# Antibody Fv substitutions against an Oxalobacteraceae DUF3617 family protein

The target, a DUF3617 family protein: MKHTFIALPFIAAFTALAHGASAWEWILRPADMKYVIYGGELGDPYTPTSHDVHAAFYIRGQAAKEMFKAMGPDKKSECFIEKDGRIREKEHVTCRFRPSQGYECDFGFDLTTGKSIGGSIC

The starting Fv, with heavy (HC) and light (LC) chains each numbered sequentially: VH: EVKLVESGPELKKPGETVKISCKASGFTSTDAEMNWVKQAPGKGLKWMGWINVGTGTLTYADDFKGRFAFSLETSASTAYLQINNLKNEDTATYFCARQDFATGGNFYWGQGTTLTVSS VL: DIVMTQAPATLSVTPGDRVSLSCRASQSVLAYLYWYQQKSHESPRLLLKYAKTLISGIPSRFSGSGSGSDFTLTINSVEPEDVGMYYCQNDYRFYSTFGGGTKLEIK

All structures and binding changes here are computed predictions, not measurements.

## Mutant 1

Is LC S28N with LC Y32F expected to enhance or reduce affinity?

It is expected to enhance it. LC Asn28 rests against target Ile121, which serine only grazed. LC Phe32 brushes target Tyr58 as well as Val36, and LC Tyr92 now packs against that tyrosine. Closer packing may explain the gain, and both substitutions enter the working design.

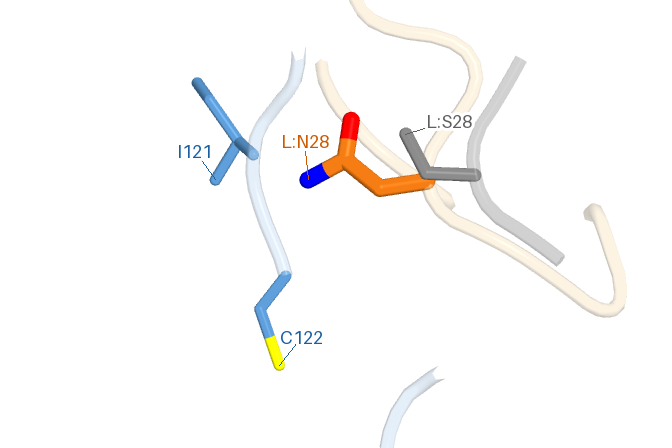
LC S28N near target Ile121 and Cys122, with the old side chain gray, the new one orange and target residues blue. Only one of the repeated predictions is pictured each time, with dashes for its possible hydrogen bonds; a bond that most other predictions lack is treated as absent in the text.

## Mutant 2

Is LC Y92R predicted to give a stronger binder, a weaker one, or no change?

A weaker one. LC Tyr92 lay against target Tyr58. Arginine gives up that contact and brings positive charge near target Arg96 and Arg98, probably causing repulsion.

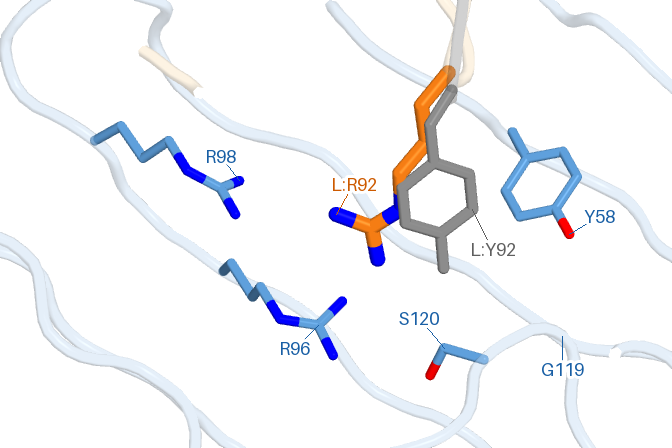
LC Y92R with target Tyr58, Arg96 and Arg98.

## Mutant 3

What is the predicted verdict on LC L30A with LC Y92R: help, hindrance, or neither?

A hindrance. LC Ala30 keeps leucine's contacts with target Leu42 and Ile121, and LC Ser67 settles against target Gly43. But LC Arg92 again trades ring packing for nearby positive charges, the likelier problem.

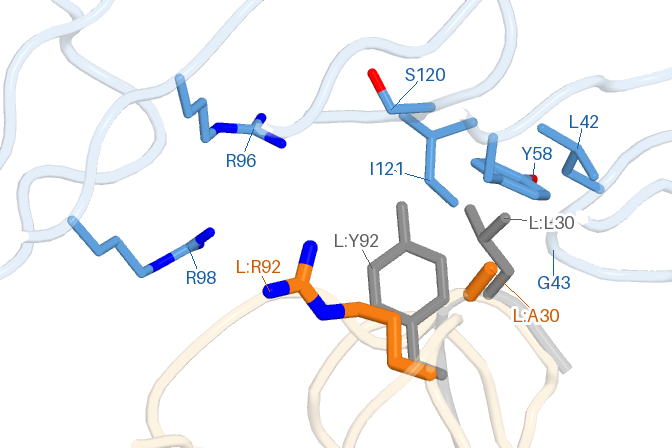
LC L30A and Y92R with target Leu42, Tyr58, Arg96, Arg98 and Ile121.

## Mutant 4

Does LC R93K with LC F94M enhance modelled binding?

No, it reduces it. LC Lys93 behaves much like arginine, keeping the salt bridge to target Asp106 and adding one to Glu104. LC Met94 still touches target Met33, Lys34 and Arg60, but loses the ring's contacts with Tyr58, Ile59 and Glu104. That lost packing is the more plausible cause.

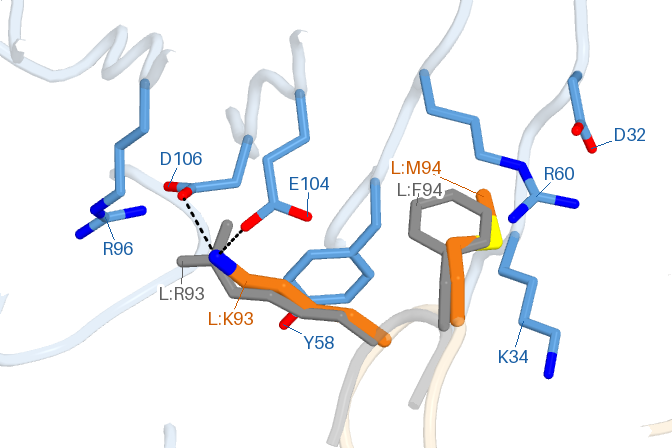
LC R93K and F94M with target Lys34, Tyr58, Arg60, Glu104 and Asp106.

## Mutant 5

Does HC G54N with LC N28P, L30A and R93A improve predicted recognition?

Yes, recognition improves. LC Ala93 keeps the backbone hydrogen bond to target Lys34 and the packing on Tyr58, shedding both the Asp106 salt bridge and a possible repulsion from Arg96. LC Pro28 meets target Cys79 instead of Ile121, while LC Ala30 preserves its contacts. HC position 54 has no lasting contact either way.

Hydrogen bonds appear from LC Asp1, Gln27 and Ala31 to target Ser100, Arg98 and Leu42, respectively, while LC Ser67 loses its bond to target Gly43. No single substitution can be credited, and all four join the working design.

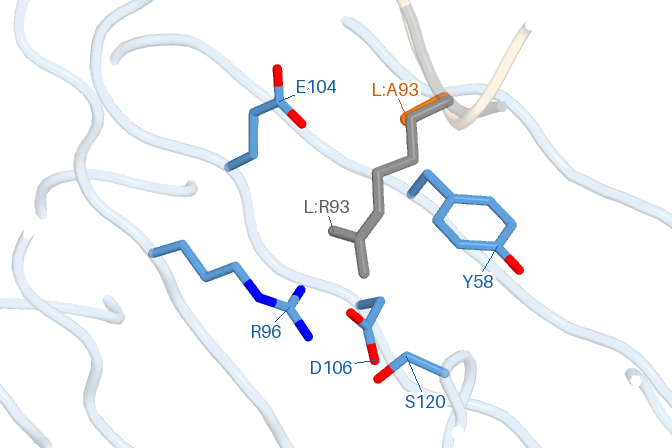
LC R93A with target Tyr58, Arg96, Glu104 and Asp106.

## Mutant 6

Is HC T57S with LC P28T, A30V and Y95N expected to raise or lower affinity?

It is expected to lower it sharply. LC Thr28 leaves target Cys79 to hydrogen-bond with the Ile121 backbone, LC Val30 exchanges target Ile121 for Ser120, and LC Asn95 adds a hydrogen bond to target Gln101. HC position 57 stays peripheral. The bonds from LC Asp1 to target Ser100 and LC Ala31 to target Leu42 disappear, which may outweigh the additions.

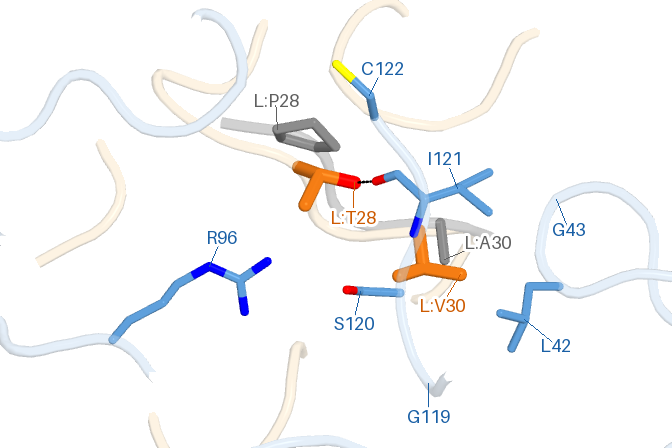
LC P28T and A30V with target Leu42, Ser120 and Ile121.

## Mutant 7

Where does LC Y95R fall in the predictions: stronger, weaker, or unchanged binding?

Weaker. Arginine lies against target Gln101, as tyrosine did, but target Ser100 now hydrogen-bonds to HC Asp62 instead of LC Asp1. A flexible cation may be a poor replacement for a flat ring here.

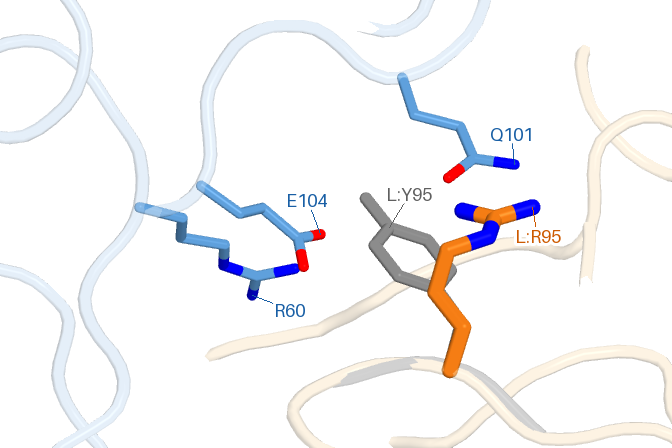
LC Y95R with target Arg60, Gln101 and Glu104.

## Mutant 8

Would LC P28L with LC Y95T be expected to help or hinder binding?

It should hinder it greatly. LC Leu28 reaches target Ile121 and Cys122 as well as Cys79, and LC Thr95 still touches target Gln101. The extra contacts leave the drop unexplained, though the tyrosine ring and the bond from LC Asp1 to target Ser100 are again missing.

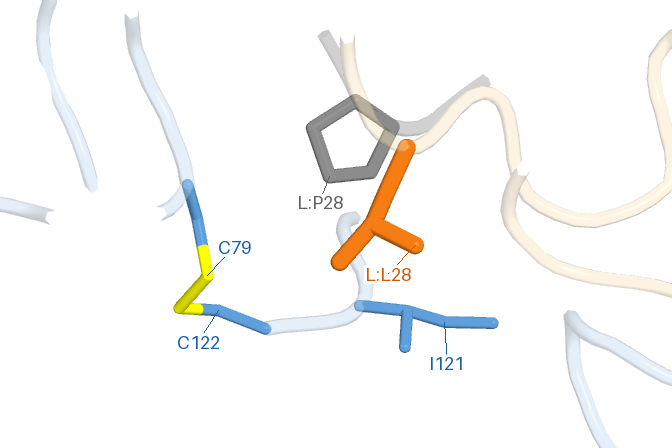
LC P28L with target Cys79, Ile121 and Cys122.

## Mutant 9

Is HC T57A with LC Y95D predicted to enhance binding?

No, it is predicted to reduce it severely. HC Ala57 loses threonine's faint contacts with target Asp32 and Arg60. LC Asp95 forms a salt bridge with target Arg98, but abandons Gln101 and sits near the negative Glu104. LC Gln27 also loses its hydrogen bonds to target Glu82 and Arg98, so the new bridge appears costly.

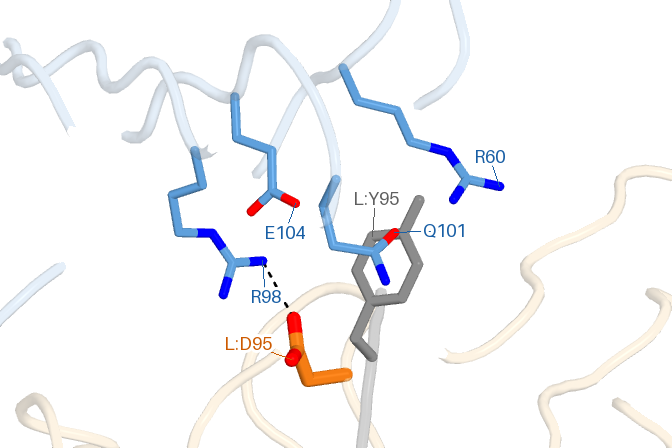
LC Y95D with target Arg98, Gln101 and Glu104.

## Mutant 10

Does LC F94Y bring better modelled recognition?

No, recognition is far worse. LC Phe94 nestles among target Asp32, Met33, Lys34, Tyr58, Ile59, Arg60 and Glu104. With tyrosine, no reliable binding arrangement emerges, so the new contacts are unknown. The site may lack room or a partner for the added hydroxyl.

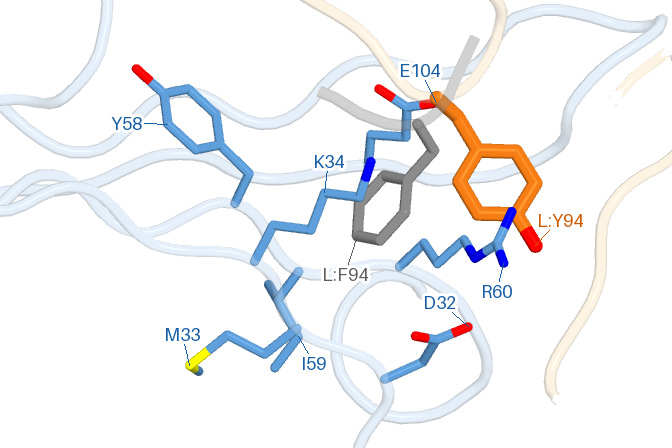
LC F94Y overlaid on the earlier design's pose, with target Met33, Lys34, Tyr58, Ile59 and Arg60.

## Mutant 11

Should LC Q27I, Y92L, F94H and Y95A together raise or lower predicted affinity?

They lower it greatly, and the complex cannot be placed with confidence. Isoleucine cannot make LC Gln27's hydrogen bonds to target Glu82 and Arg98, nor leucine LC Tyr92's to target Arg96 and Asp106. The rings at LC 94 and 95 are replaced too, so blame cannot be apportioned.

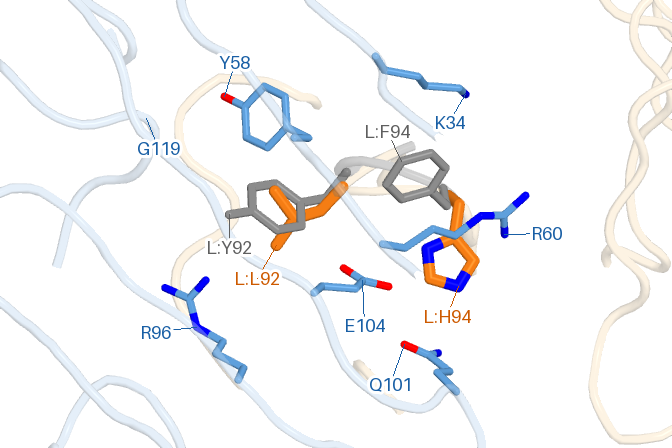
LC Y92L and F94H overlaid on the earlier design's pose, with target Lys34, Tyr58, Arg60 and Arg96.

## Mutant 12

On the present working design, is LC Y92R predicted to strengthen binding, weaken it, or do neither?

It is predicted to strengthen it. LC Arg92 gives up tyrosine's hydrogen bonds and is still near target Arg96 and Arg98, but this time it keeps the Tyr58 packing and forms salt bridges with Glu104 and Asp106. LC Gln27 also gains a bond to the target Ile81 backbone.

In mutants 2 and 3, LC Arg93 was still present. Its removal probably frees the acidic patch for LC Arg92, although other positions have changed too. The working design takes on this substitution.

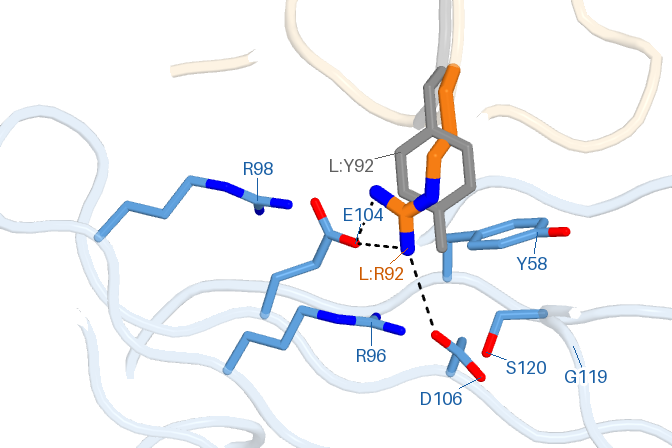
LC Y92R with target Tyr58, Arg96, Arg98, Glu104 and Asp106.

## Mutant 13

Is HC L58A with LC A93E a predicted help or hindrance?

A major hindrance. HC Ala58 loses a glancing contact with target Arg60. LC Glu93 retains alanine's contacts with target Lys34 and Tyr58, but puts negative charge beside Glu104, a partner of LC Arg92. Repulsion is a likely contributor, and LC Asp1 also loses its bond to target Ser100.

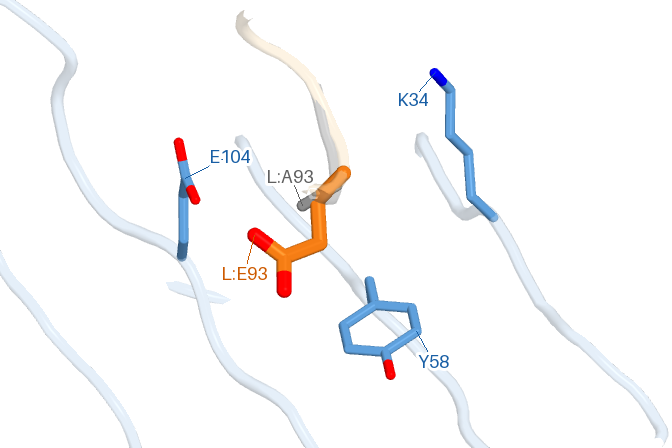
LC A93E with target Lys34, Tyr58 and Glu104.

## Mutant 14

Does HC T59V with LC F94D enhance computed binding?

No, it reduces it drastically, leaving no dependable model of the complex. Valine lacks the hydroxyl that lets HC Thr59 hydrogen-bond to target Arg60. Aspartate replaces the well-packed LC Phe94 ring with a small charged group, presumably ill suited to a site bordered by target Asp32 and Glu104.

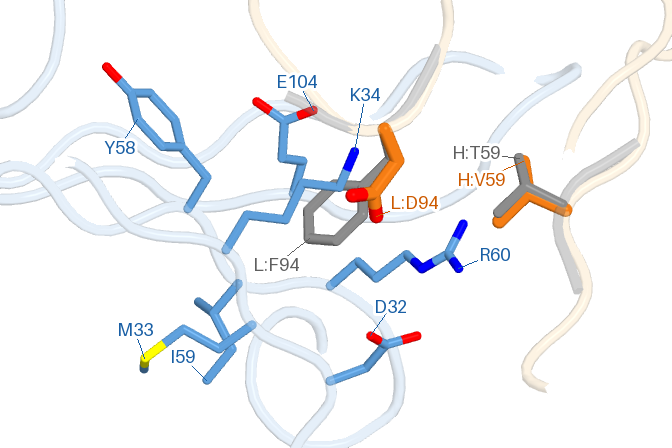
HC T59V and LC F94D overlaid on the earlier design's pose, with target Asp32, Lys34, Tyr58, Arg60 and Glu104.

## Mutant 15

Is LC Y95Q expected to improve recognition?

No, recognition is expected to worsen greatly. Glutamine keeps the contact with target Gln101 and adds a hydrogen bond to it, yet LC Asp1 once more lets go of target Ser100. Since every replacement tried here accompanies a decline, the tyrosine ring may help seat this edge of the interface.

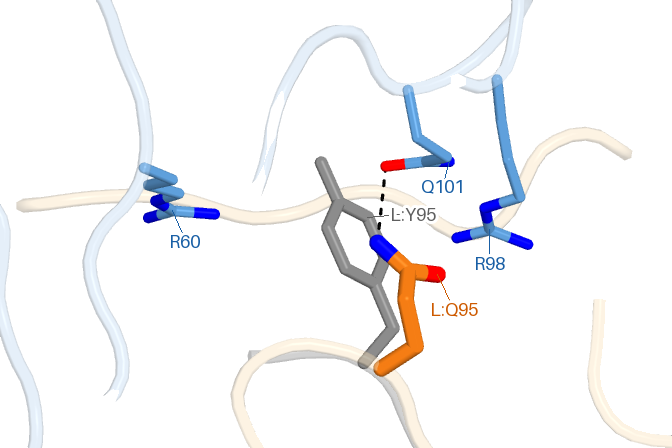
LC Y95Q with target Arg60, Arg98 and Gln101.

## The overall best design

Mutant 12 is the best, with a confidently modelled interface and far better predicted binding than the start. It carries HC G54N and LC S28P, L30A, Y32F, Y92R and R93A.

Its sequence: VH: EVKLVESGPELKKPGETVKISCKASGFTSTDAEMNWVKQAPGKGLKWMGWINVNTGTLTYADDFKGRFAFSLETSASTAYLQINNLKNEDTATYFCARQDFATGGNFYWGQGTTLTVSS VL: DIVMTQAPATLSVTPGDRVSLSCRASQPVAAFLYWYQQKSHESPRLLLKYAKTLISGIPSRFSGSGSGSDFTLTINSVEPEDVGMYYCQNDRAFYSTFGGGTKLEIK

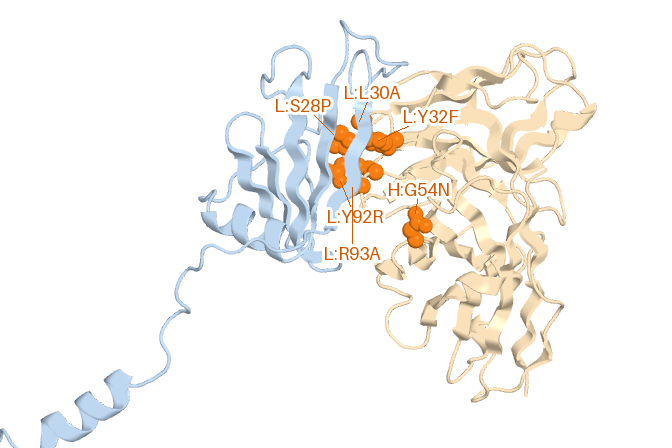
The final complex, with the target pale blue, the binder pale orange and side chains that differ from the start as orange spheres.

## What does this target want from a binder?

The predictions favor an interface led by LC CDR3: phenylalanine at LC 94 among target Met33, Lys34, Tyr58 and Arg60, and tyrosine at LC 95 against target Gln101. Target Glu104 and Asp106 suit an arginine at LC 92 when LC 93 is a small, neutral alanine.

Around this core, the best design places LC Pro28 on target Cys79, LC Ala30 on target Leu42 and Ile121, and LC Phe32 on target Tyr58, though none was tested alone. It keeps hydrogen bonds from LC Gln27 to target Glu82 and Arg98, LC Asp1 to target Ser100, and HC Thr59 to target Arg60. HC Glu33 and LC Lys52 form salt bridges with target Lys34 and Asp44, respectively.

The predictions discourage replacing either ring at LC 94 or 95, even conservatively or for an extra hydrogen bond. They also disfavor arginines at both LC 92 and 93 and, less certainly, acidic side chains near target Glu104.